A nanobody against an ANTAR domain-containing protein

The starting design is a nanobody that sets all three of its binding loops against a largely helical surface of an ANTAR domain-containing protein. The structures here are computed rather than measured, so every effect on binding drawn from them is a prediction.

Target sequence: MEQLRQALASRPVIDQARGILMATYGCTSDEAWHILREASQLSNTKLRTVAESVTASAAAEATPPPREVRTALSRALARHSAR

Starting nanobody: QVQLQESGGGLVQAGGSLRLSCTTSGFTLSLATMSWFRQAPGEEREFVGEIDNLGETTRYADSVKGRFTISRDNAKNTFYLQMNSLKTEDTAVYYCARLVYMRRRGPGLGRYDPWGQGTQVTVSS

Structure prediction before any mutation:
């Protein structure tokens, strides 16, 4: 019960990261999903971990994502925007 | 509600310095690409410089390179333009703007939204 309660009490970090990207880049929810997935692929980092770093960047401390994740996000944004 | 607000403009003598600030809200500054533009009377709005979402790469127009420096303070949600060795030609309204990336767009890639209201910089000889 405790594991289920913890999962239900925690907001899905991927959905939070999508919202942060939508607000920051002016993209749709579907576009935010594809940007996160491509950033995960380009950085060879699990999608949940990428989303966690994006969410941490919106916190009061404004901790930036790791450099590899930032680079992957930047490349994913550029490729997505060029289409 | 994404908002940008410029401040720090004013009157300064040629050779002087000013620092412009752009206070942001409603988005994550540490993930954004932010730019400064300026517009002199009777001219089109001109790119001044930008800082990418890595926070380590800046790009500047040739007319300001070496004199202007862009930085950001992500904890304060504030984006800066340090202007040194000012010239009368630098007289303009200065705007900060957030780069918006849009998928599958024709003309309009590299669109900026929102824009700040602008702050006047006047350089006297």
């Amino acid at each position: 019960m405790e594991q289920l309660r913890q999962a239900l009490a925690s907001r899905p970090v991927i959905d939070q990261a999508r919202g942060i990207l939508m607000a920051t880049y002016g993209c749709t929810s579907d576009e935010a999903w594809h940007i996160l997935r491509e950033a995960s692929q380009l950085s060879n980092t699990k999608l949940r971990t990428v989303a966690e770093s994006v969410t941490a960047s919106a916190a009061a401390e404004a901790t930036p994502p790791p450099r590899e994740v930032r680079t992957a996000l930047s490349r994913a944004l550029a490729r997505h925007s060029a289409r | 509600q994404v908002q940008l607000q410029e401040s720090g403009g004013g009157l300064v003598q040629a050779g002087g310095s000013l620092r412009l600030s752009c206070t942001t809200s409603g988005f994550t500054l540490s993930l954004a690409t932010m730019s400064w533009f300026r517009q002199a009377p009777g001219e089109e709005r001109e790119f001044v410089g930008e800082i990418d979402n890595l926070g380590e790469t800046t790009r500047y127009a040739d007319s300001v390179k070496g004199r202007f420096t862009i930085s950001r303070d992500n904890a304060k949600n504030t984006f800066y333009l340090q202007m040194n060795s000012l010239k009368t030609e630098d007289t303009a309204v200065y705007y900060c703007a957030r780069l918006v990336y849009m998928r599958r767009r024709g003309p309009g890639l590299g669109r900026y939204d929102p824009w700040g209201q602008g702050t006047q910089v006047t350089v006297s000889s």

Numbering is sequential along each chain, with no antibody scheme applied. The binder's CDR1 loop lies against target Thr24, Tyr25, Ser57 and Pro65, while CDR2 meets target Arg67, Arg70 and Ser74. CDR3 reaches from target Ala23 and Glu31 across to Leu77 and the end of the chain. Each trial alters the template, meaning the best design so far.

1. Binder Leu54, in CDR2, rests against target Arg70. What does Leu54Gln do? Prediction: the modelled interaction gets weaker. The variant cannot be placed reliably, so its contacts are unknown, but a polar amide may suit the hydrocarbon stretch of that arginine less well than leucine does.

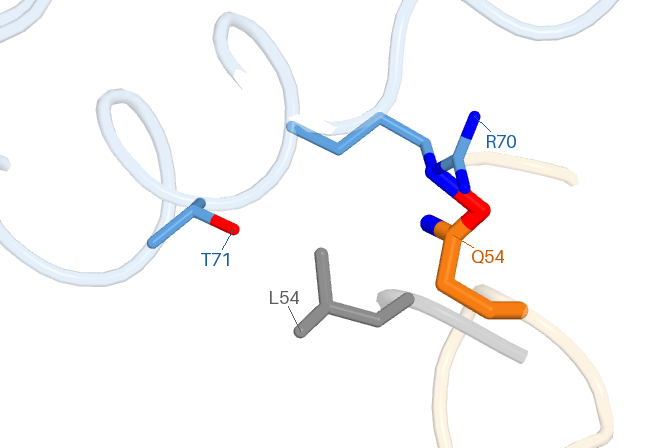
Leu54Gln beside target Arg70 and Thr71, with the old side chain gray, the new one orange and target residues blue. Dashes in these pictures mark polar contacts in a single prediction; the discussion ignores those that don't recur across predictions.

2. Binder Phe27, in CDR1, lies against target Thr24. How does a different ring fare in Phe27His? Prediction: the variant is inferior by the score. No dependable arrangement of the complex emerges. Histidine is smaller and more polar, and perhaps covers the threonine less effectively.

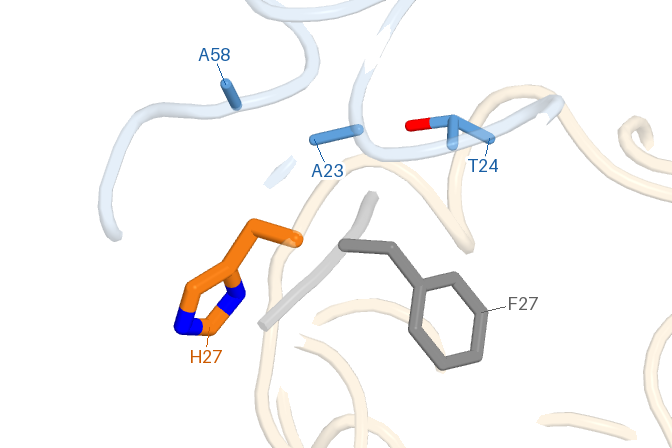
Phe27His laid onto the earlier design's pose, with target Ala23, Thr24 and Ala58.

3. Binder Gly55, in CDR2, has no lasting contact with the target. What follows from Gly55Glu? Prediction: the modelled interaction gets much stronger, and this becomes the template. Glu55 touches target Ser74 and hydrogen-bonds to it. Elsewhere, binder Thr28 gains target Ala58, binder Leu54 gains target Leu73, and binder Ser30 bonds to the backbone of target Ser57. A carboxylate is a good partner for a serine hydroxyl, and this anchor may help seat both loops.

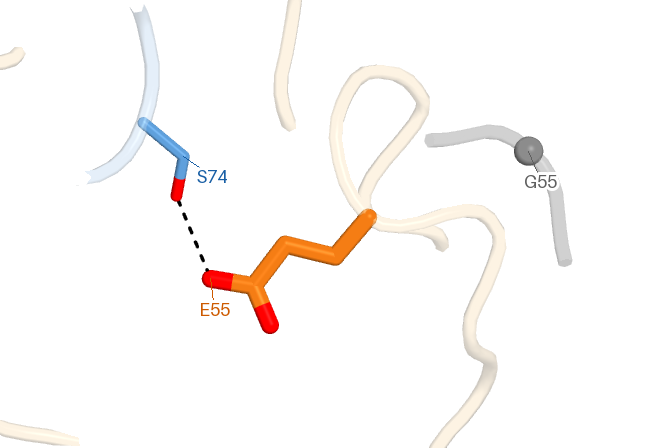
Gly55Glu with target Ser74, the old binder laid onto the new pose.

4. Binder Leu31, in CDR1, touches target Ser57 and Pro65, and its backbone hydrogen-bonds to target Tyr25. What happens with Leu31Pro? Prediction: it is far inferior by the score. The binder's placement becomes uncertain. Proline restricts the backbone and lacks an amide hydrogen, so it may distort the loop while giving up leucine's reach.

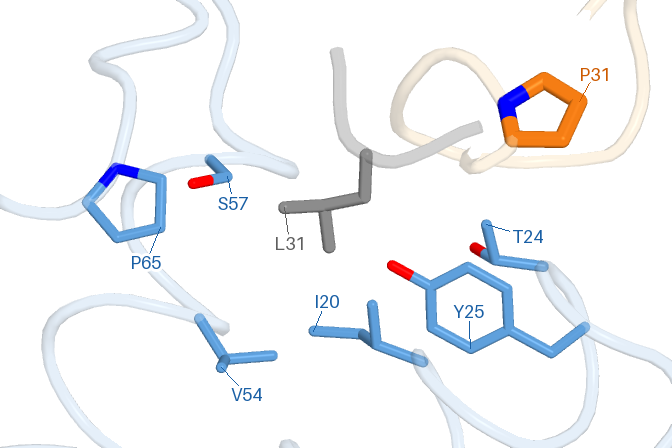
Leu31Pro laid onto the earlier design's pose, near target Tyr25, Ser57 and Pro65.

5. Binder Leu54 now meets target Arg70, Leu73 and Ser74, with a backbone hydrogen bond to the arginine. What should we expect of Leu54Val? Prediction: the modelled interaction gets much weaker. Valine keeps these contacts except for Leu73, suggesting that a hydrophobic side chain here must also reach far enough.

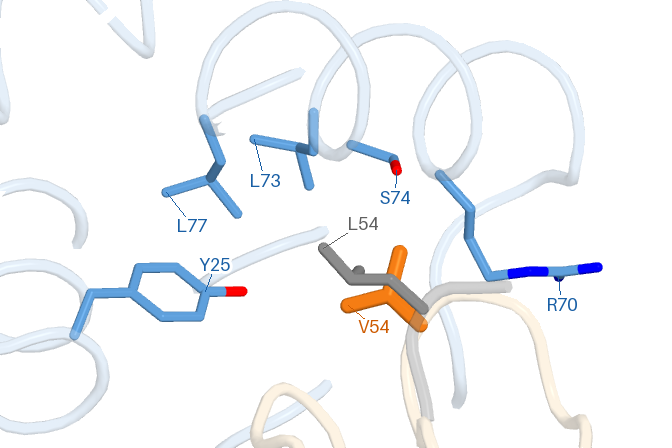
Leu54Val among target Arg70, Leu73 and Ser74.

6. Binder Tyr101, in CDR3, touches target Tyr25, Ile35, Leu77, His80 and Ser81, hydrogen-bonding with Tyr25, His80 and Ser81. How does Tyr101Trp compare? Prediction: it is superior by the score and is carried forward. Trp101 lies against target Tyr25 and Leu77 without those hydrogen bonds. Its broad ring may suit this hydrophobic pair, but the contacts alone do not explain the gain.

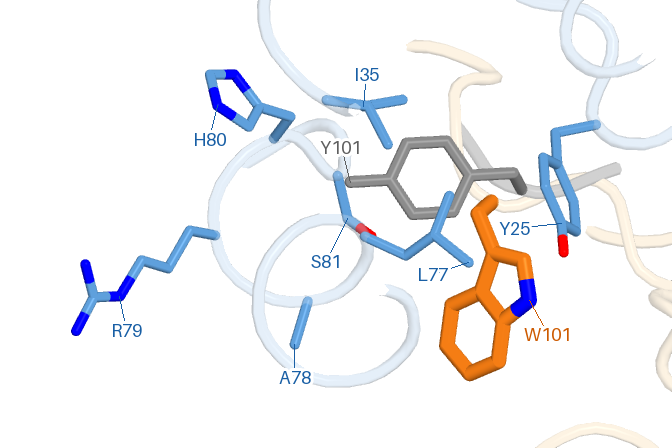
Tyr101Trp with target Tyr25, Ile35, Leu77, His80 and Ser81.

7. Binder Arg98, in CDR3, hydrogen-bonds to the backbone of target Ala23 and leans on target Thr24. What comes of Arg98Asn? Prediction: the replacement is expected to weaken binding greatly. Asn98 only grazes Thr24, although binder Glu56 gains contact with target Arg70. Asparagine is probably too short to reach the backbone as arginine does.

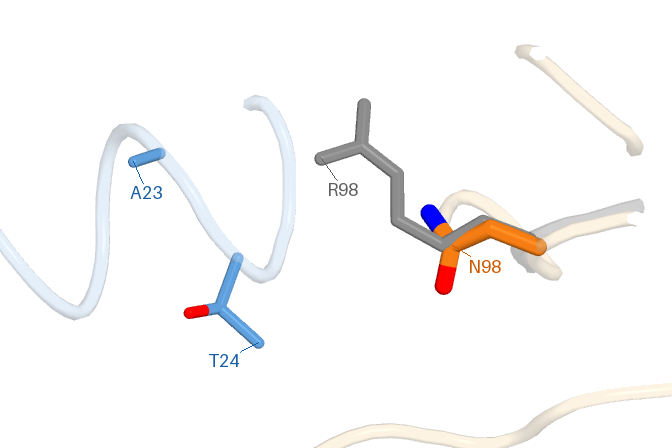
Arg98Asn beside target Ala23 and Thr24.

8. Binder Phe27 contacts target Ala23 and Thr24, while binder Trp101 contacts target Tyr25 and Leu77. What about Phe27Tyr/Trp101Phe? Prediction: the pair is far inferior by the score. Both positions keep their partners, and Phe101 adds target Ser81 and a backbone hydrogen bond with Tyr25. These contacts do not account for the loss, and neither replacement can be singled out.

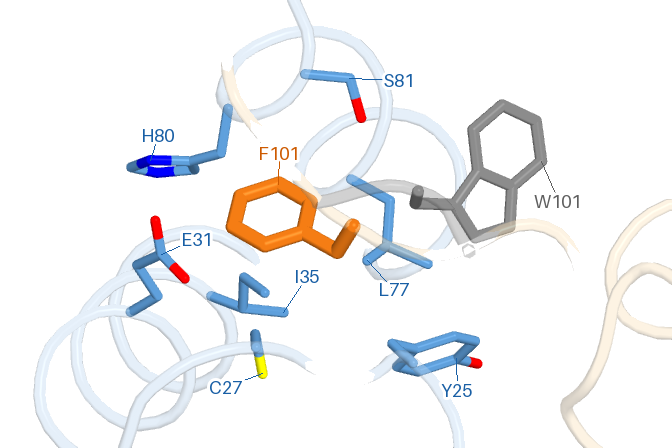
Trp101Phe with target Tyr25, Leu77 and Ser81.

9. In CDR3, binder Val100 touches target Gly26, and binder Met102 touches target Cys27, Glu31, Ile35 and His80. Where does Val100Gly/Met102Phe lead? Prediction: the modelled interaction gets stronger, and both replacements enter the template. Gly100 makes no persistent contact, whereas Phe102 keeps methionine's partners and adds target Tyr25, Gly26 and Ser81. Binder Glu56 settles against target Arg70, and binder Arg98 stops leaning on target Thr24. Glycine may make room for the ring, though their contributions are not separated here.

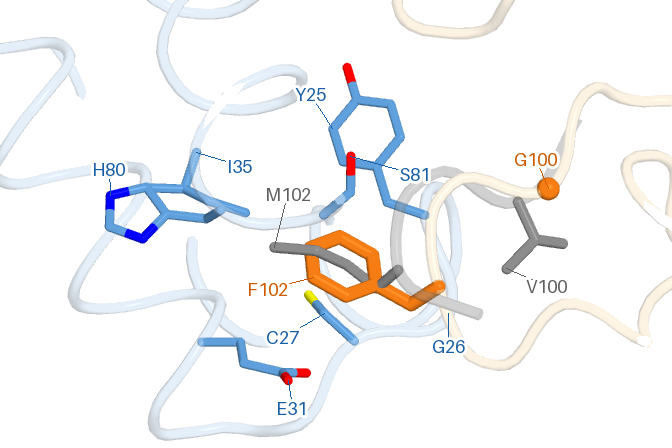
Val100Gly/Met102Phe with target Tyr25, Gly26, Cys27, Glu31, Ile35, His80 and Ser81.

10. Binder Trp101 now covers target Tyr25, Leu77, Ala78 and Ser81. What does Trp101Phe do alone? Prediction: the modelled interaction is about unchanged, and the template keeps tryptophan. Phenylalanine retains Tyr25 and Leu77, which may be the partners that matter. This casts suspicion on Phe27Tyr in trial 8, although the template was different then.

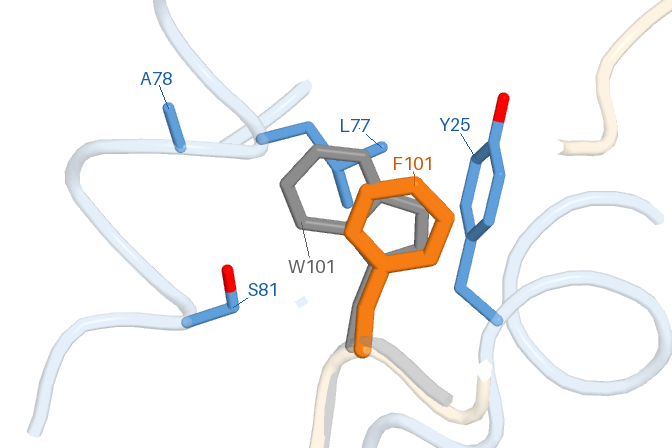
Trp101Phe beside target Tyr25, Leu77, Ala78 and Ser81.

11. Binder Phe102 spreads over target Tyr25, Gly26, Cys27, Glu31, Ile35, His80 and Ser81. What is the effect of Phe102Asn? Prediction: the two are roughly level by the score, so phenylalanine stays. Asn102 touches only target Ala82. Binder Trp101 leaves target Leu77, meets target Cys27, and hydrogen-bonds with target Tyr25 and Glu31. The loop seems to compensate by moving its other ring into the vacated space.

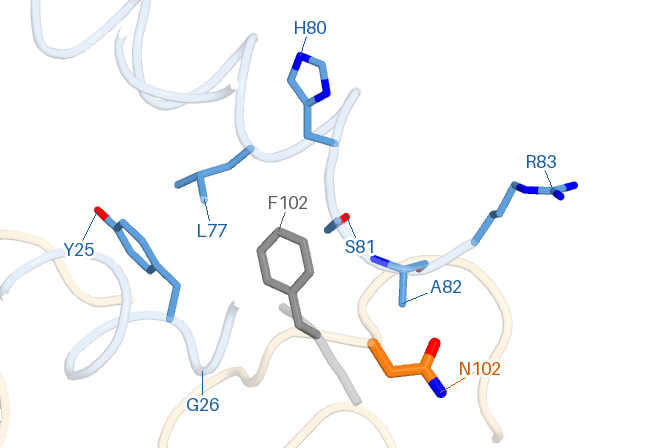
Phe102Asn near target Tyr25, His80, Ser81 and Ala82.

12. Binder Thr28, in CDR1, touches target Ala58 and hydrogen-bonds through its backbone to target Thr24. Does Thr28Ser change anything? Prediction: computed binding stays about the same, as does the template. Serine keeps the backbone bond and trades Ala58 for a hydrogen bond to target Ser57. Binder Ser30 loses its own bond to Ser57 and meets target Pro64, so the exchanges may cancel.

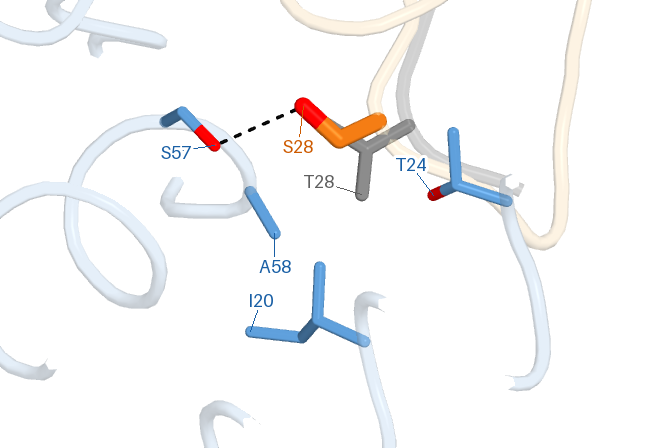
Thr28Ser with target Thr24, Ser57 and Ala58.

13. Binder Phe27 still rests on target Thr24. What if it takes a charge, as in Phe27Asp? Prediction: the modelled interaction gets much weaker. Aspartate finds no stable partner, and binder Thr28 loses its backbone bond to Thr24. Taken with the histidine result, this suggests that a nonpolar ring helps hold CDR1 in position.

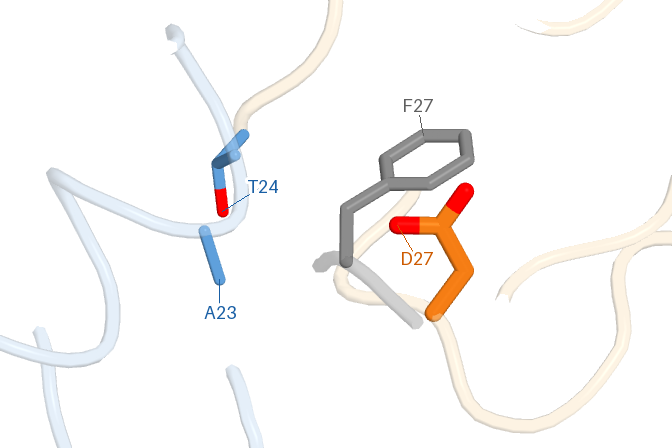
Phe27Asp beside target Ala23 and Thr24.

14. Binder Ala32, in CDR1, just brushes target Thr24, while binder Trp101 covers target Tyr25, Leu77, Ala78 and Ser81. How does Ala32Ser/Trp101Ser fare? Prediction: it is far inferior by the score. Ser32 remains marginal, Ser101 merely skims target Tyr25 and Gly26, and binder Phe102 loses Gly26. Removing the large ring is a plausible cause, but neither replacement is tested alone.

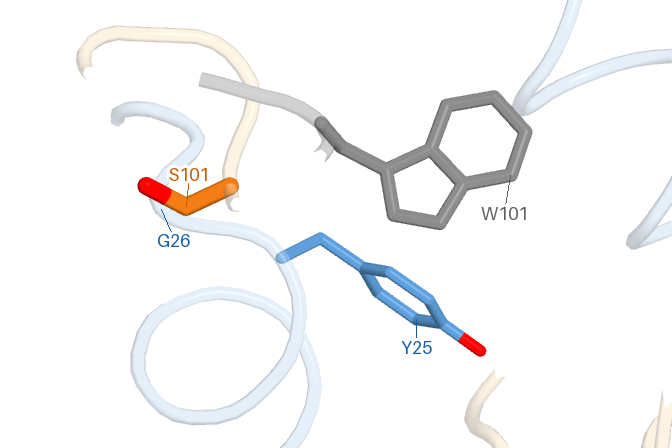
Trp101Ser with target Tyr25 and Gly26, the old binder laid onto the new pose.

15. Binder Arg98 now hydrogen-bonds to the backbone of both target Ala23 and Thr24. What does Arg98Ser bring? Prediction: the replacement is expected to weaken binding. Serine makes no consistent contact. New hydrogen bonds join binder Phe102, Arg103 and Arg105 to the target backbone at Tyr25, Thr24 and Ser81, respectively, but apparently do not make up for losing arginine's long reach.

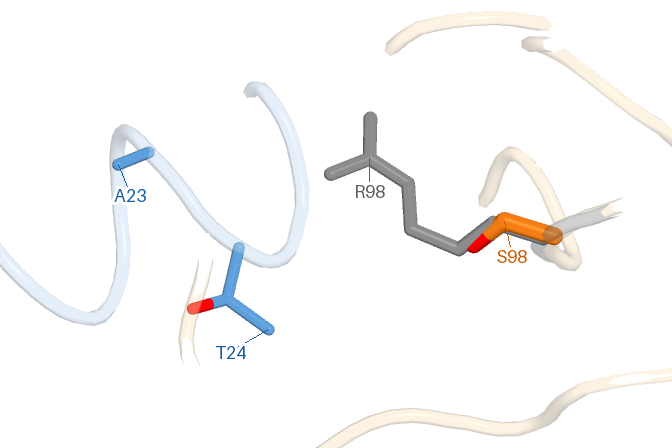
Arg98Ser beside target Ala23 and Thr24.

16. Binder Ser30, in CDR1, bonds to the backbone of target Ser57, and binder Leu54 meets target Arg70, Leu73 and Ser74. What of Ser30Val/Leu54Ile? Prediction: the modelled interaction gets weaker. Val30 touches target Ser57 and Pro64 but has no hydroxyl to make the bond. Ile54 keeps its backbone bond to Arg70 yet misses Leu73, as valine did there. Either loss could be responsible.

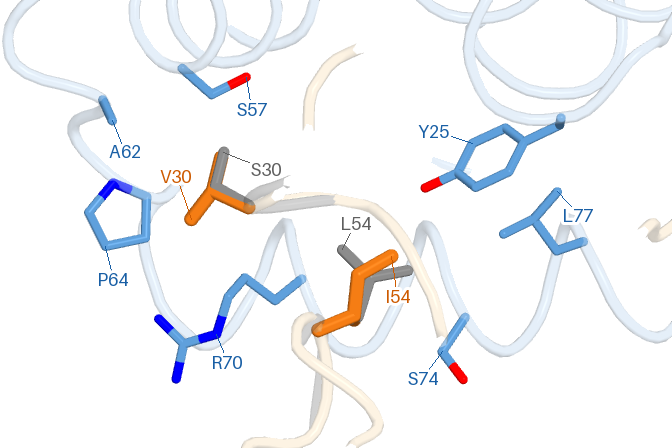
Ser30Val/Leu54Ile with target Ser57, Pro64, Arg70 and Ser74.

17. Binder Leu31 sits against target Ser57 and Pro65, its backbone bonded to target Tyr25. How does the larger side chain of Leu31Tyr do? Prediction: it is far inferior by the score. There is no trustworthy placement from which to read contacts. Given the proline result too, this site may need leucine's particular size and shape.

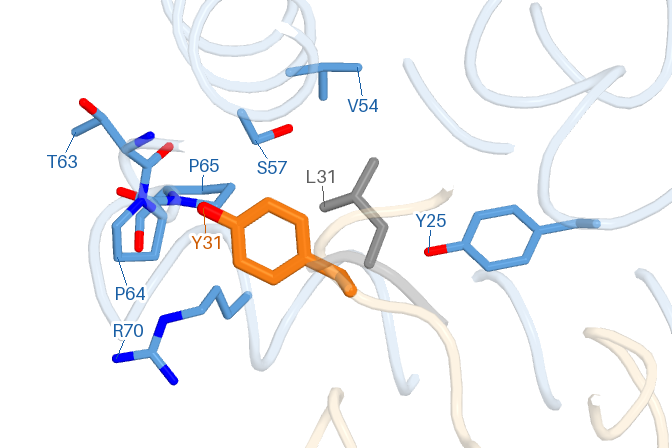
Leu31Tyr laid onto the earlier design's pose, near target Tyr25, Ser57 and Pro65.

18. Binder Thr28 touches target Ala58 and holds target Thr24 through its backbone. What happens with Thr28Tyr? Prediction: the modelled interaction gets weaker. Tyrosine keeps both contacts and adds target Ile20 and Ala23, but binder Leu31 loses target Pro65. The bulky ring may win its contacts at the expense of the loop's overall fit.

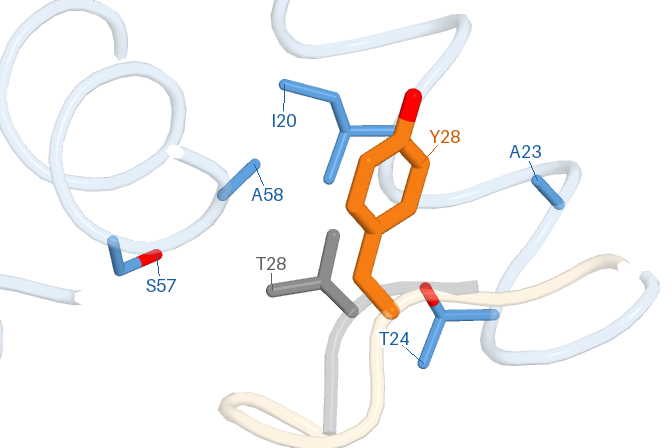
Thr28Tyr among target Ile20, Ala23, Thr24 and Ala58.

19. Binder Arg103, in CDR3, forms a salt bridge with target Glu31. What does Arg103Lys do? Prediction: the designs are comparable by the score, and the template keeps arginine. Lysine holds no regular contact with the target, suggesting that the bridge contributes little, perhaps because water competes for both charges.

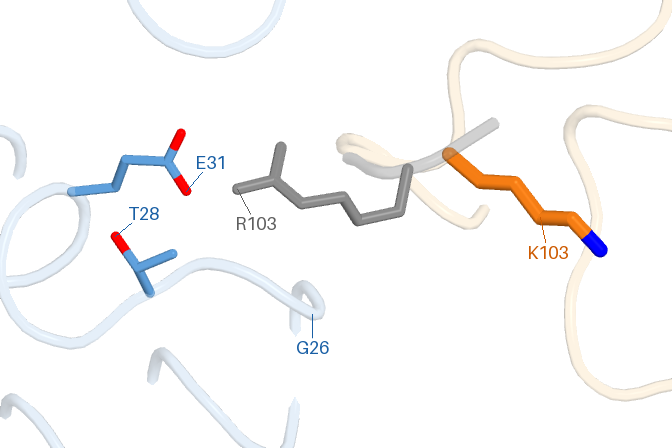
Arg103Lys near target Gly26, Thr28 and Glu31.

The best design overall carries Gly55Glu/Val100Gly/Tyr101Trp/Met102Phe. It is far superior to the start by the score, and its interface is predicted with confidence.

Final nanobody: QVQLQESGGGLVQAGGSLRLSCTTSGFTLSLATMSWFRQAPGEEREFVGEIDNLEETTRYADSVKGRFTISRDNAKNTFYLQMNSLKTEDTAVYYCARLGWFRRRGPGLGRYDPWGQGTQVTVSS

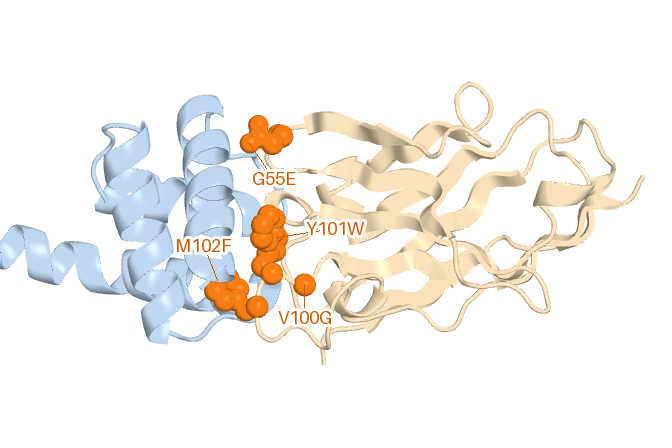
The whole final complex, with the target pale blue, the binder pale orange and the side chains that differ from the start as orange spheres.

What, then, does this target want from a binder? In CDR1, the predictions favor a nonpolar ring at 27 against target Thr24, a small threonine or serine at 28, and leucine at 31 against target Ser57 and Pro65. In CDR2, they favor leucine at 54, reaching target Leu73, and glutamate at 55, bonding to target Ser74. In CDR3, they favor arginine at 98 to reach the target backbone, and tryptophan or, in the later template, phenylalanine at 101 over target Tyr25 and Leu77. Binder Gly100 and Phe102 are favored as a pair, although 102 tolerates asparagine, and neighboring 103 tolerates lysine.

The predictions argue against histidine or aspartate at binder position 27, tyrosine at 28, proline or tyrosine at 31, glutamine or valine at 54, and short side chains at 98. Extra contacts alone are a poor guide here, so each replacement is best judged together with what its neighbors gain or lose.